# Nanobody substitutions against an Actinoplanes ricin B lectin domain-containing protein

Target sequence: MPRLPRVLAALVAGTTAFAPVPAPPPLHQGRVFTKADDTRCLTGGAVGALLSVRACDDQTPGQRWYQASTGALYNGLNCIRAEGALVRVAACNGGDPAQDWWFIEEIRSGRYGPCLTDEGDGTVRLQPCTWTLNQKWISSS

Starting nanobody, numbered sequentially along the chain: QVQLVESGGGLVQVGGSLRLSCVVSGSISSVYIMGWYRQAPGKRREMVADINFEDATFYAGSVKGRFTISRDNAKKTSYLQMNNVKPEDTGVYYCRLTSDGDYWGQGTQVTVSS

Here is the predicted structure of the unmutated complex.
Amino acid sequence: MPRLPRVLAALVAGTTAFAPVPAPPPLHQGRVFTKADDTRCLTGGAVGALLSVRACDDQTPGQRWYQASTGALYNGLNCIRAEGALVRVAACNGGDPAQDWWFIEEIRSGRYGPCLTDEGDGTVRLQPCTWTLNQKWISSS
Amino acid sequence: QVQLVESGGGLVQVGGSLRLSCVVSGSISSVYIMGWYRQAPGKRREMVADINFEDATFYAGSVKGRFTISRDNAKKTSYLQMNNVKPEDTGVYYCRLTSDGDYWGQGTQVTVSS
């Protein structure tokens, strides 16, 4: 049986927040592109914008992504939201299941949902998951 | 009212290092992005690096591997560590905070001498 660490009792005061809870695992951040084409980047924008893929440009704020531990995918200070087969930038809402993304190479709307797909024409849609390179995404900072 | 106070600019030799600091005063949302931008004479202002409220970092390609952005949440401060500086890094460096508003510092001059 593993010993209970006494350090937790001393840490309950809240002044030693590093000890009892390990840092969350690294999540996806940076530019996002498929394994099929690393020259075109997942691109958001203002609230209401359709998610797209466009030429990568490090000065484009809509191409900077961060996945929170809650499953939300941040584009700047906004999030993305599934709307049927479309995906739009929306104000972040932790209670909205359409903003819960499962990103392990595939980016799924929910754990068992459809896969974010680079359609090849600059558009992005949610499609049945097929394990093809245009549905396998890489984040790179 | 939110204010950003920059420090650490100055003259640095090519290949040298410099550390910029930006202290935020006032009340801000817990969801934010702190960033550094720069503007050289005759050029538009460009993003250099930014860091969000959970330490996700982003870099311009021209500085990646040489510059490091960080923050100290307790001090409400962002830092830009500039290593192996080049003449192209000369310019006015501005701190930016994006949160419930969009705020800019006054800028601090960085001059890289050969």
């Amino acid at each position: 049986m593993p010993r209970l660490p006494r350090v937790l009792a001393a840490l309950v005061a809240g002044t030693t927040a590093f000890a009892p809870v390990p840092a969350p695992p690294p999540l996806h951040q940076g530019r996002v592109f498929t394994k099929a084409d690393d020259t075109r980047c997942l691109t958001g924008g203002a609230v209401g914008a359709l998610l797209s893929v466009r030429a990568c440009d490090d000065q484009t704020p809509g191409q900077r992504w961060y996945q929170a531990s809650t499953g939300a995918l941040y584009n700047g200070l906004n999030c993305i939201r599934a709307e049927g087969a479309l995906v739009r930038v929306a104000a972040c809402n932790g209670g909205d299941p359409a903003q819960d993304w499962w990103f392990i190479e595939e980016i799924r709307s929910g754990r068992y949902g459809p896969c974010l797909t680079d359609e090849g024409d600059g558009t992005v849609r949610l499609q049945p998951c097929t394990w093809t390179l245009n549905q396998k995404w890489i984040s790179s900072s | 009212q939110v204010q950003l106070v920059e420090s650490g600019g100055g003259l640095v030799q090519v290949g040298g290092s410099l550390r910029l600091s930006c202290v935020v005063s006032g009340s801000i949302s817990s969801v934010y992005i702190m960033g550094w931008y720069r503007q050289a004479p005759g050029k538009r202002r460009e993003m250099v690096a930014d860091i969000n409220f959970e330490d996700a970092t982003f870099y311009a390609g021209s500085v990646k591997g040489r510059f490091t952005i960080s923050r100290d949440n307790a001090k409400k401060t962002s830092y830009l560590q500039m290593n192996n500086v080049k003449p192209e890094d000369t310019g006015v460096y501005y701190c930016r905070l994006t949160s419930d508003g969009d705020y800019w510092g006054q800028g601090t001059q960085v001059t890289v001498s050969s």

The structures and binding effects described here, however plausible, are predictions rather than measurements.

## CDR2 and the target's tyrosines

Candidate 1 puts histidine in place of Asn52, threonine in place of Glu54 and valine in place of Thr57. The binder's Glu54 packs against and hydrogen-bonds to target Tyr66, which Asn52 only grazes; Thr57 brushes target Gln29 and Ser141. Carrying these substitutions, the binder is predicted to attach far more firmly.

His52 lies against target Tyr66 and Tyr74 and hydrogen-bonds to the Gly76 backbone. Thr54 meets target Ala68 and Tyr74, and the Val57 backbone bonds to target Gln29. Binder Asp50 trades its salt bridge with target Arg64 for a hydrogen bond to Tyr66. Histidine's polar ring plausibly suits this aromatic patch, though no substitution can be credited alone. All three carry forward.

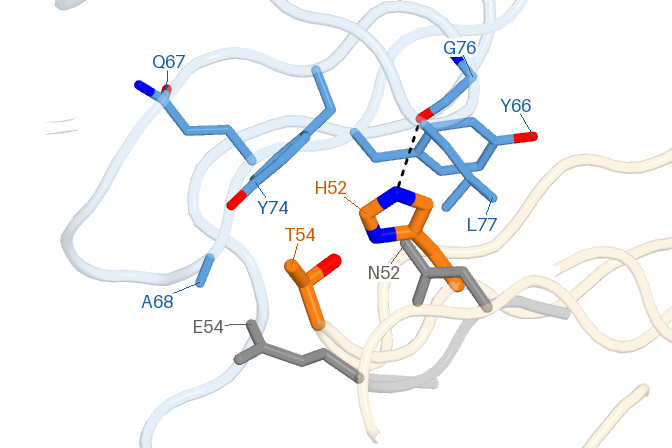
Threonine in place of Glu54 and histidine in place of Asn52, with old side chains gray, new ones orange and target residues, including Tyr66 and Tyr74, blue. Dashes in these pictures mark polar contacts in a single prediction; the text follows the consensus of the predictions, so the two can differ.

Candidate 2 has isoleucine in place of Val31, proline in place of Phe53, glutamate in place of Thr54 and threonine in place of Val57. On the target, the old residues respectively graze Leu77, cover Tyr74 and Leu77, meet Ala68 and Tyr74, and bond to Gln29. Note on this set: predicted binding drops sharply. Positions 52, 53 and 54 all lose their packing against target Tyr74, and the bonds to target Gly76 and Gln29 disappear, which together may explain the drop.

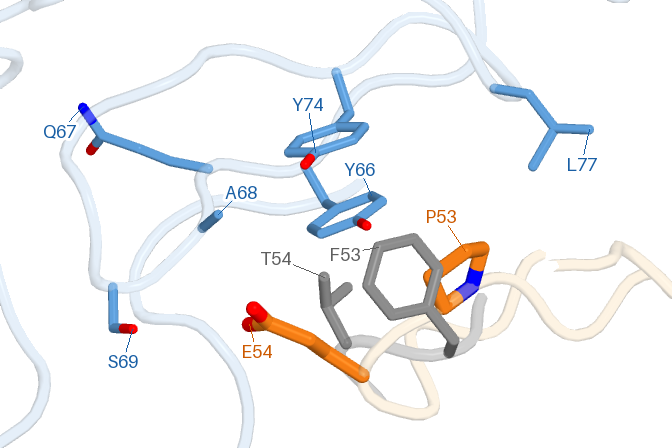
Glutamate in place of Thr54 and proline in place of Phe53, near target Ala68, Tyr74 and Leu77.

Candidate 3 uses leucine in place of His52, proline in place of Phe53 and leucine in place of Ala56. The two old rings share target Tyr74, while Ala56 rests against target Pro26, Gln29 and Tyr66. This variant is expected to bind much worse. No reliable pose emerges, so lost ring packing and crowding at 56 are only possibilities.

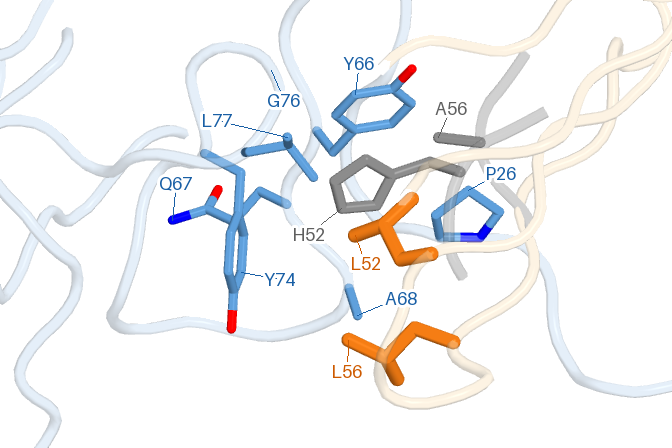
Leucine in place of both His52 and Ala56, near target Pro26, Tyr66 and Tyr74.

## CDR2 along target Gln29 and Arg64

Candidate 4 has just valine in place of Ala56, the neighbour of target Pro26, Gln29 and Tyr66. On evaluation, its computed binding is far weaker than that of the best design so far. Val56 keeps the last two contacts, but backbone hydrogen bonds vanish from binder Val57 to target Gln29 and from binder Tyr59 to target Arg31 and Ser141. A branched side chain probably pushes this stretch out of position.

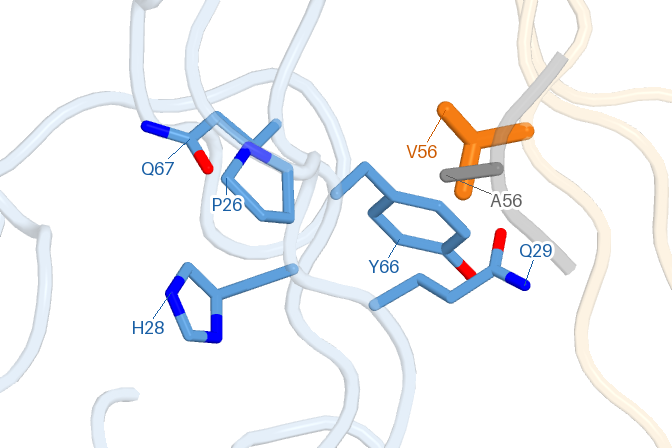
Valine in place of Ala56, near target Pro26, Gln29 and Tyr66.

Candidate 5 puts tryptophan in place of Asp55, which only skims target Pro26 and Gln29. Binding is assessed for this variant and predicted to be far weaker than for the best design so far. Its placement is uncertain, leaving no contacts to interpret; aspartate may support a CDR2 turn that the bulky ring disturbs.

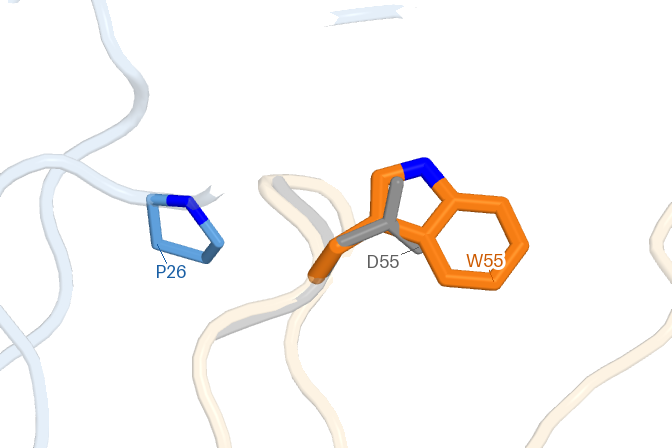
Tryptophan in place of Asp55, laid onto the earlier design's pose beside target Pro26.

Candidate 6 has histidine in place of Val57, whose backbone bonds to target Gln29. Carrying histidine, the binder is expected to attach about as firmly. His57 keeps that bond and adds a side-chain hydrogen bond and packing with Gln29, while binder Tyr59 stops resting on target Ser141. Gains and losses may cancel, and valine stays.

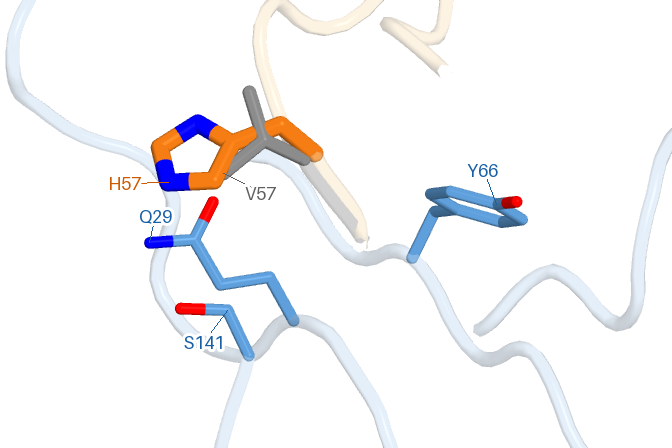
Histidine in place of Val57, near target Gln29, Tyr66 and Ser141.

Candidate 7 combines alanine in place of Val31, glycine in place of Ala56, lysine in place of Phe58 and tyrosine in place of Thr98. Val31 and Thr98 graze target Leu77, Ala56 sits against target Pro26, Gln29 and Tyr66, and Phe58 spans target Gly30, Arg31, Asp58 and Arg64. Note on this combination: modelled binding falls steeply.

The binder shifts. Lys58 forms a salt bridge with target Asp58 and Tyr98 reaches target Leu77, but Gly56 makes little contact and binder Met47 loses target Gln59 and Arg64. The new contacts apparently cannot repay the lost packing.

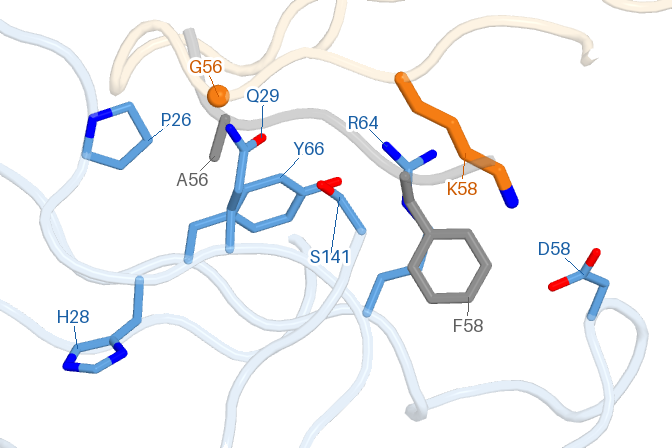
Lysine in place of Phe58 and glycine in place of Ala56, near target Asp58, Arg64 and Tyr66.

Candidate 8 puts serine in place of Val57, the backbone partner of target Gln29. The serine variant is predicted to bind much worse. That bond survives and binder Asp50 regains its salt bridge with target Arg64, so the contacts do not explain the loss. Serine may hold an extended backbone less well than valine or histidine.

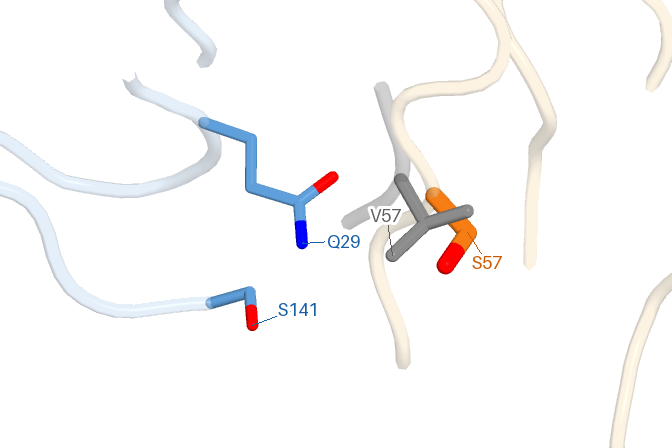
Serine in place of Val57, near target Gln29 and Ser141.

Candidate 9 has glycine in place of Phe58, which lies across target Gly30, Arg31, Asp58 and Arg64. Evaluated against the best design so far, this binder is computed to bind far more weakly. It finds no dependable pose. Removing the ring likely costs a broad packing surface and loosens the backbone.

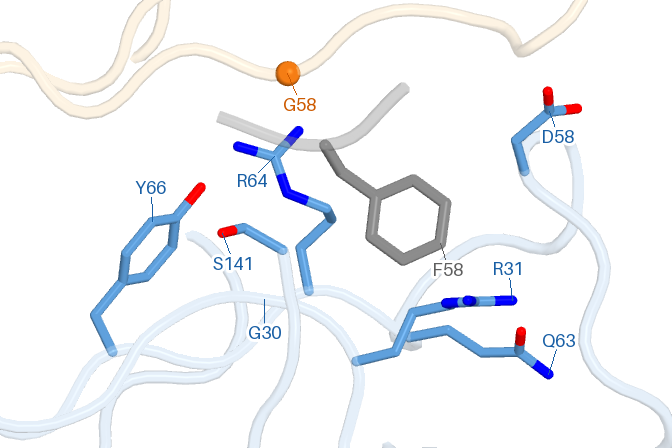
Glycine in place of Phe58, near target Gly30, Arg31, Asp58 and Arg64.

## CDR1 beside target Leu77

Candidate 10 brings glutamate in place of Val31, leucine in place of Ile33 and glycine in place of Ser99. Ile33 presses against target Gly76 and Leu77; the other two only skim Leu77. For this variant, predicted binding is on par with that of the best design so far. Leu33 contacts target Tyr66 and Leu77, suggesting that a similar aliphatic side chain can serve here. None of these substitutions carries forward.

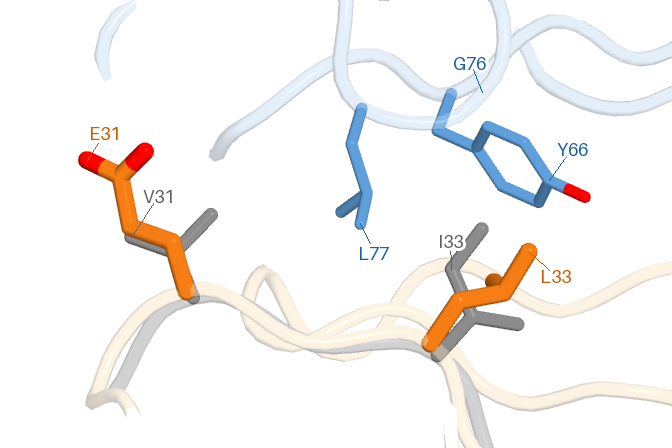
Leucine in place of Ile33 and glutamate in place of Val31, near target Tyr66, Gly76 and Leu77.

Candidate 11 puts lysine in place of Val31, at the fringe of target Leu77. Carrying lysine, the binder is predicted to attach more firmly. Lys31 only brushes target Tyr74 and Leu77, so direct contacts do not explain the gain. A flexible, charged side chain may suit this edge better than valine. Lys31 is kept.

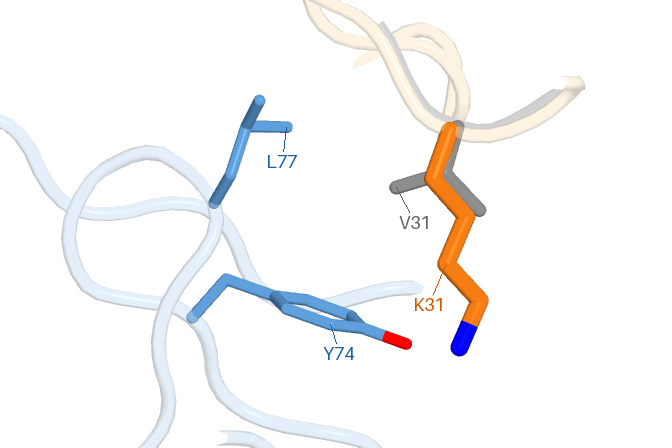
Lysine in place of Val31, near target Tyr74 and Leu77.

## The ends of CDR2

Candidate 12 has arginine in place of Lys31, glycine in place of Asp50 and leucine in place of Val57. Lys31 skims target Tyr74 and Leu77, Asp50 now pairs with target Arg64 and hydrogen-bonds to Tyr66, and Val57 bonds to target Gln29. Note on these three: expected binding goes far down. The pose is unresolved; losing the aspartate's polar contacts is one plausible cause.

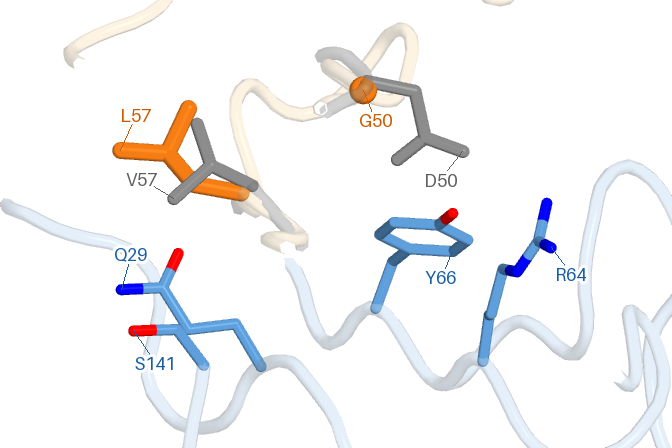
Leucine in place of Val57 and glycine in place of Asp50, laid onto the earlier pose near target Gln29, Arg64 and Tyr66.

Candidate 13 uses leucine in place of Asp50, arginine in place of Phe53, isoleucine in place of Phe58 and phenylalanine in place of Tyr59. On the target, the old residues respectively engage Arg64 and Tyr66, Tyr74 and Leu77, the patch around Gly30, and the Ser141 backbone. This variant is modelled to bind much worse. Without a trustworthy pose, the cost of removing a carboxylate and two packing rings can only be suspected.

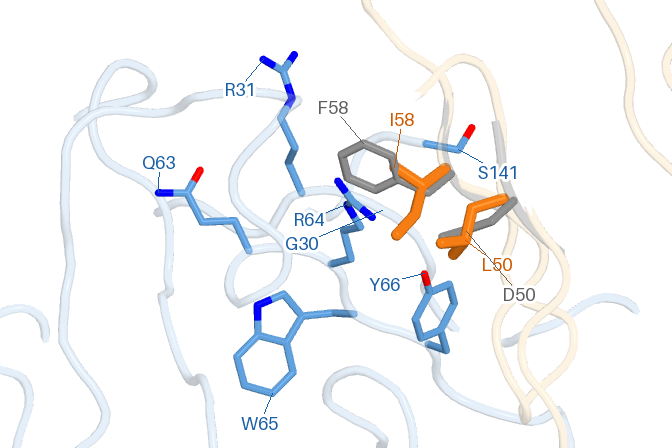
Isoleucine in place of Phe58 and leucine in place of Asp50, laid onto the earlier pose near target Gly30, Arg64 and Tyr66.

Candidate 14 puts proline in place of Tyr59, which hydrogen-bonds to target Ser141 backbone to backbone. On evaluation, predicted binding is far weaker than for the best design so far. Pro59 touches Ser141 and bonds through its backbone to target Arg31, but the Ser141 hydrogen bond is gone. Proline's rigid ring and missing amide hydrogen are the likely reasons.

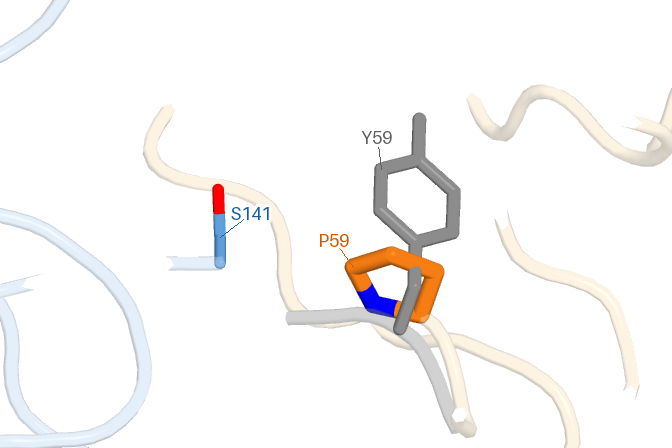
Proline in place of Tyr59, beside target Ser141.

## CDR1 together with CDR2

Candidate 15 combines tyrosine in place of Lys31, tryptophan in place of His52, valine in place of Phe53 and glutamine in place of Val57. Lys31 grazes target Tyr74, His52 and Phe53 lie against it, and Val57 bonds to target Gln29. Here the computed binding is far weaker than that of the best design so far. No convincing pose appears. Tryptophan may overfill the space by the target's tyrosines while valine covers too little.

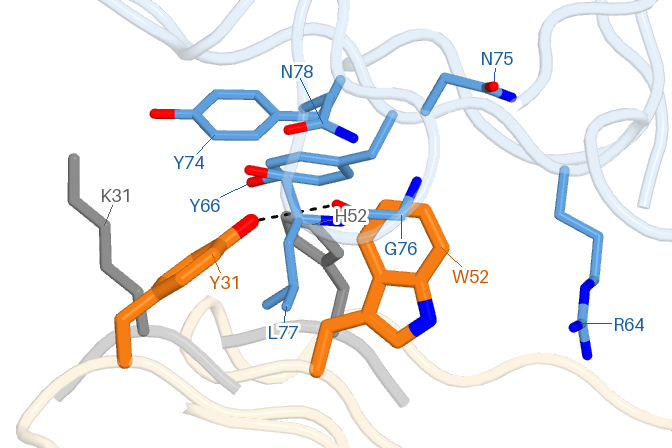
Tryptophan in place of His52 and tyrosine in place of Lys31, near target Tyr66, Tyr74 and Leu77.

Candidate 16 has leucine in place of Lys31, tyrosine in place of Ile33, leucine in place of Phe53 and tyrosine in place of Val57. Ile33 and Phe53 press on target Leu77, Lys31 skims it, and Val57 bonds to target Gln29. Carrying these four, the binder is expected to attach far less firmly. Its position is again uncertain; crowding at 33 or losing the ring at 53 could contribute.

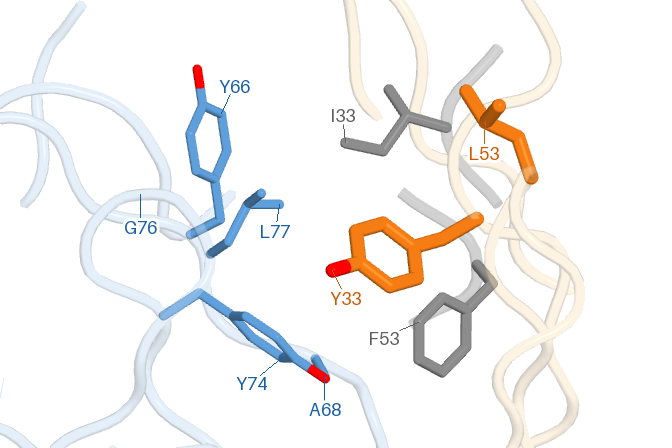
Tyrosine in place of Ile33 and leucine in place of Phe53, near target Tyr74, Gly76 and Leu77.

Candidate 17 brings proline in place of Ser29, isoleucine in place of Met34, arginine in place of Tyr59 and threonine in place of Ser99. Ser29 and Met34 make no lasting target contact, Tyr59 bonds to the target's Ser141 backbone, and Ser99 in CDR3 grazes target Leu77. Note on this set: predicted binding goes up.

Arg59 hydrogen-bonds to the target's Ser141 backbone and, through its own backbone, to target Arg31. Binder Val57 gains a backbone bond to target Ser141, and Phe58 reaches target Tyr66. Pro29 and Ile34 still lack steady contacts, and Thr99 remains peripheral. The richer hydrogen bonding may explain the gain, but arginine is not tested alone. All four are kept.

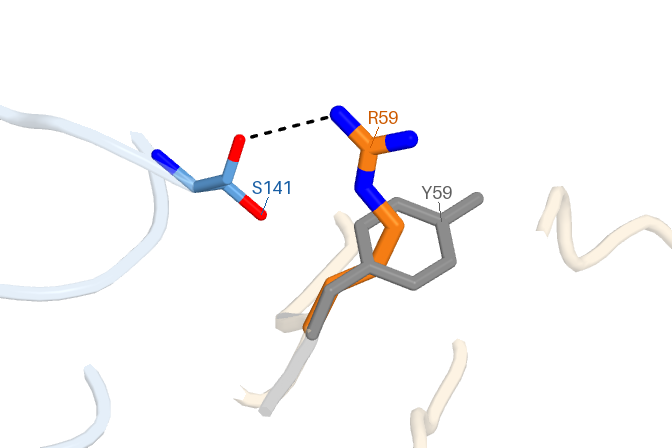
Arginine in place of Tyr59, beside target Ser141.

## The whole interface

Candidate 17 is the best design overall, with predicted binding far stronger than at the start. It also carries Lys31, His52, Thr54 and Val57 from candidates 1 and 11.

Final sequence: QVQLVESGGGLVQVGGSLRLSCVVSGSIPSKYIIGWYRQAPGKRREMVADIHFTDAVFRAGSVKGRFTISRDNAKKTSYLQMNNVKPEDTGVYYCRLTTDGDYWGQGTQVTVSS

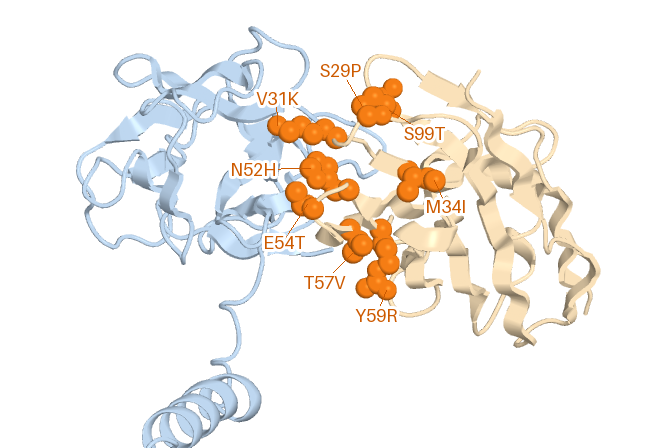
The final complex, with the target pale blue, the binder pale orange and side chains that differ from the start as orange spheres.

The predictions favor an interface led by CDR2. Against target Tyr66, Ala68, Tyr74 and Leu77, they favor hydrogen-bonding Asp50, a modest polar ring at 52, an aromatic ring at 53, threonine at 54 and an aliphatic residue at 33, although these preferences rest on combined substitutions. The binder's framework adds backbone bonds from Met47 and Gly61 to target Gln59 and Asp58.

Single substitutions favor lysine over valine at binder position 31, small alanine at 56, valine or histidine at 57 and phenylalanine's broad ring at 58. Position 59 does best when it can hydrogen-bond to target Ser141, as tyrosine and arginine do. The predictions argue against tryptophan at 55, added bulk at 56, serine at 57, glycine at 58 and proline at 59.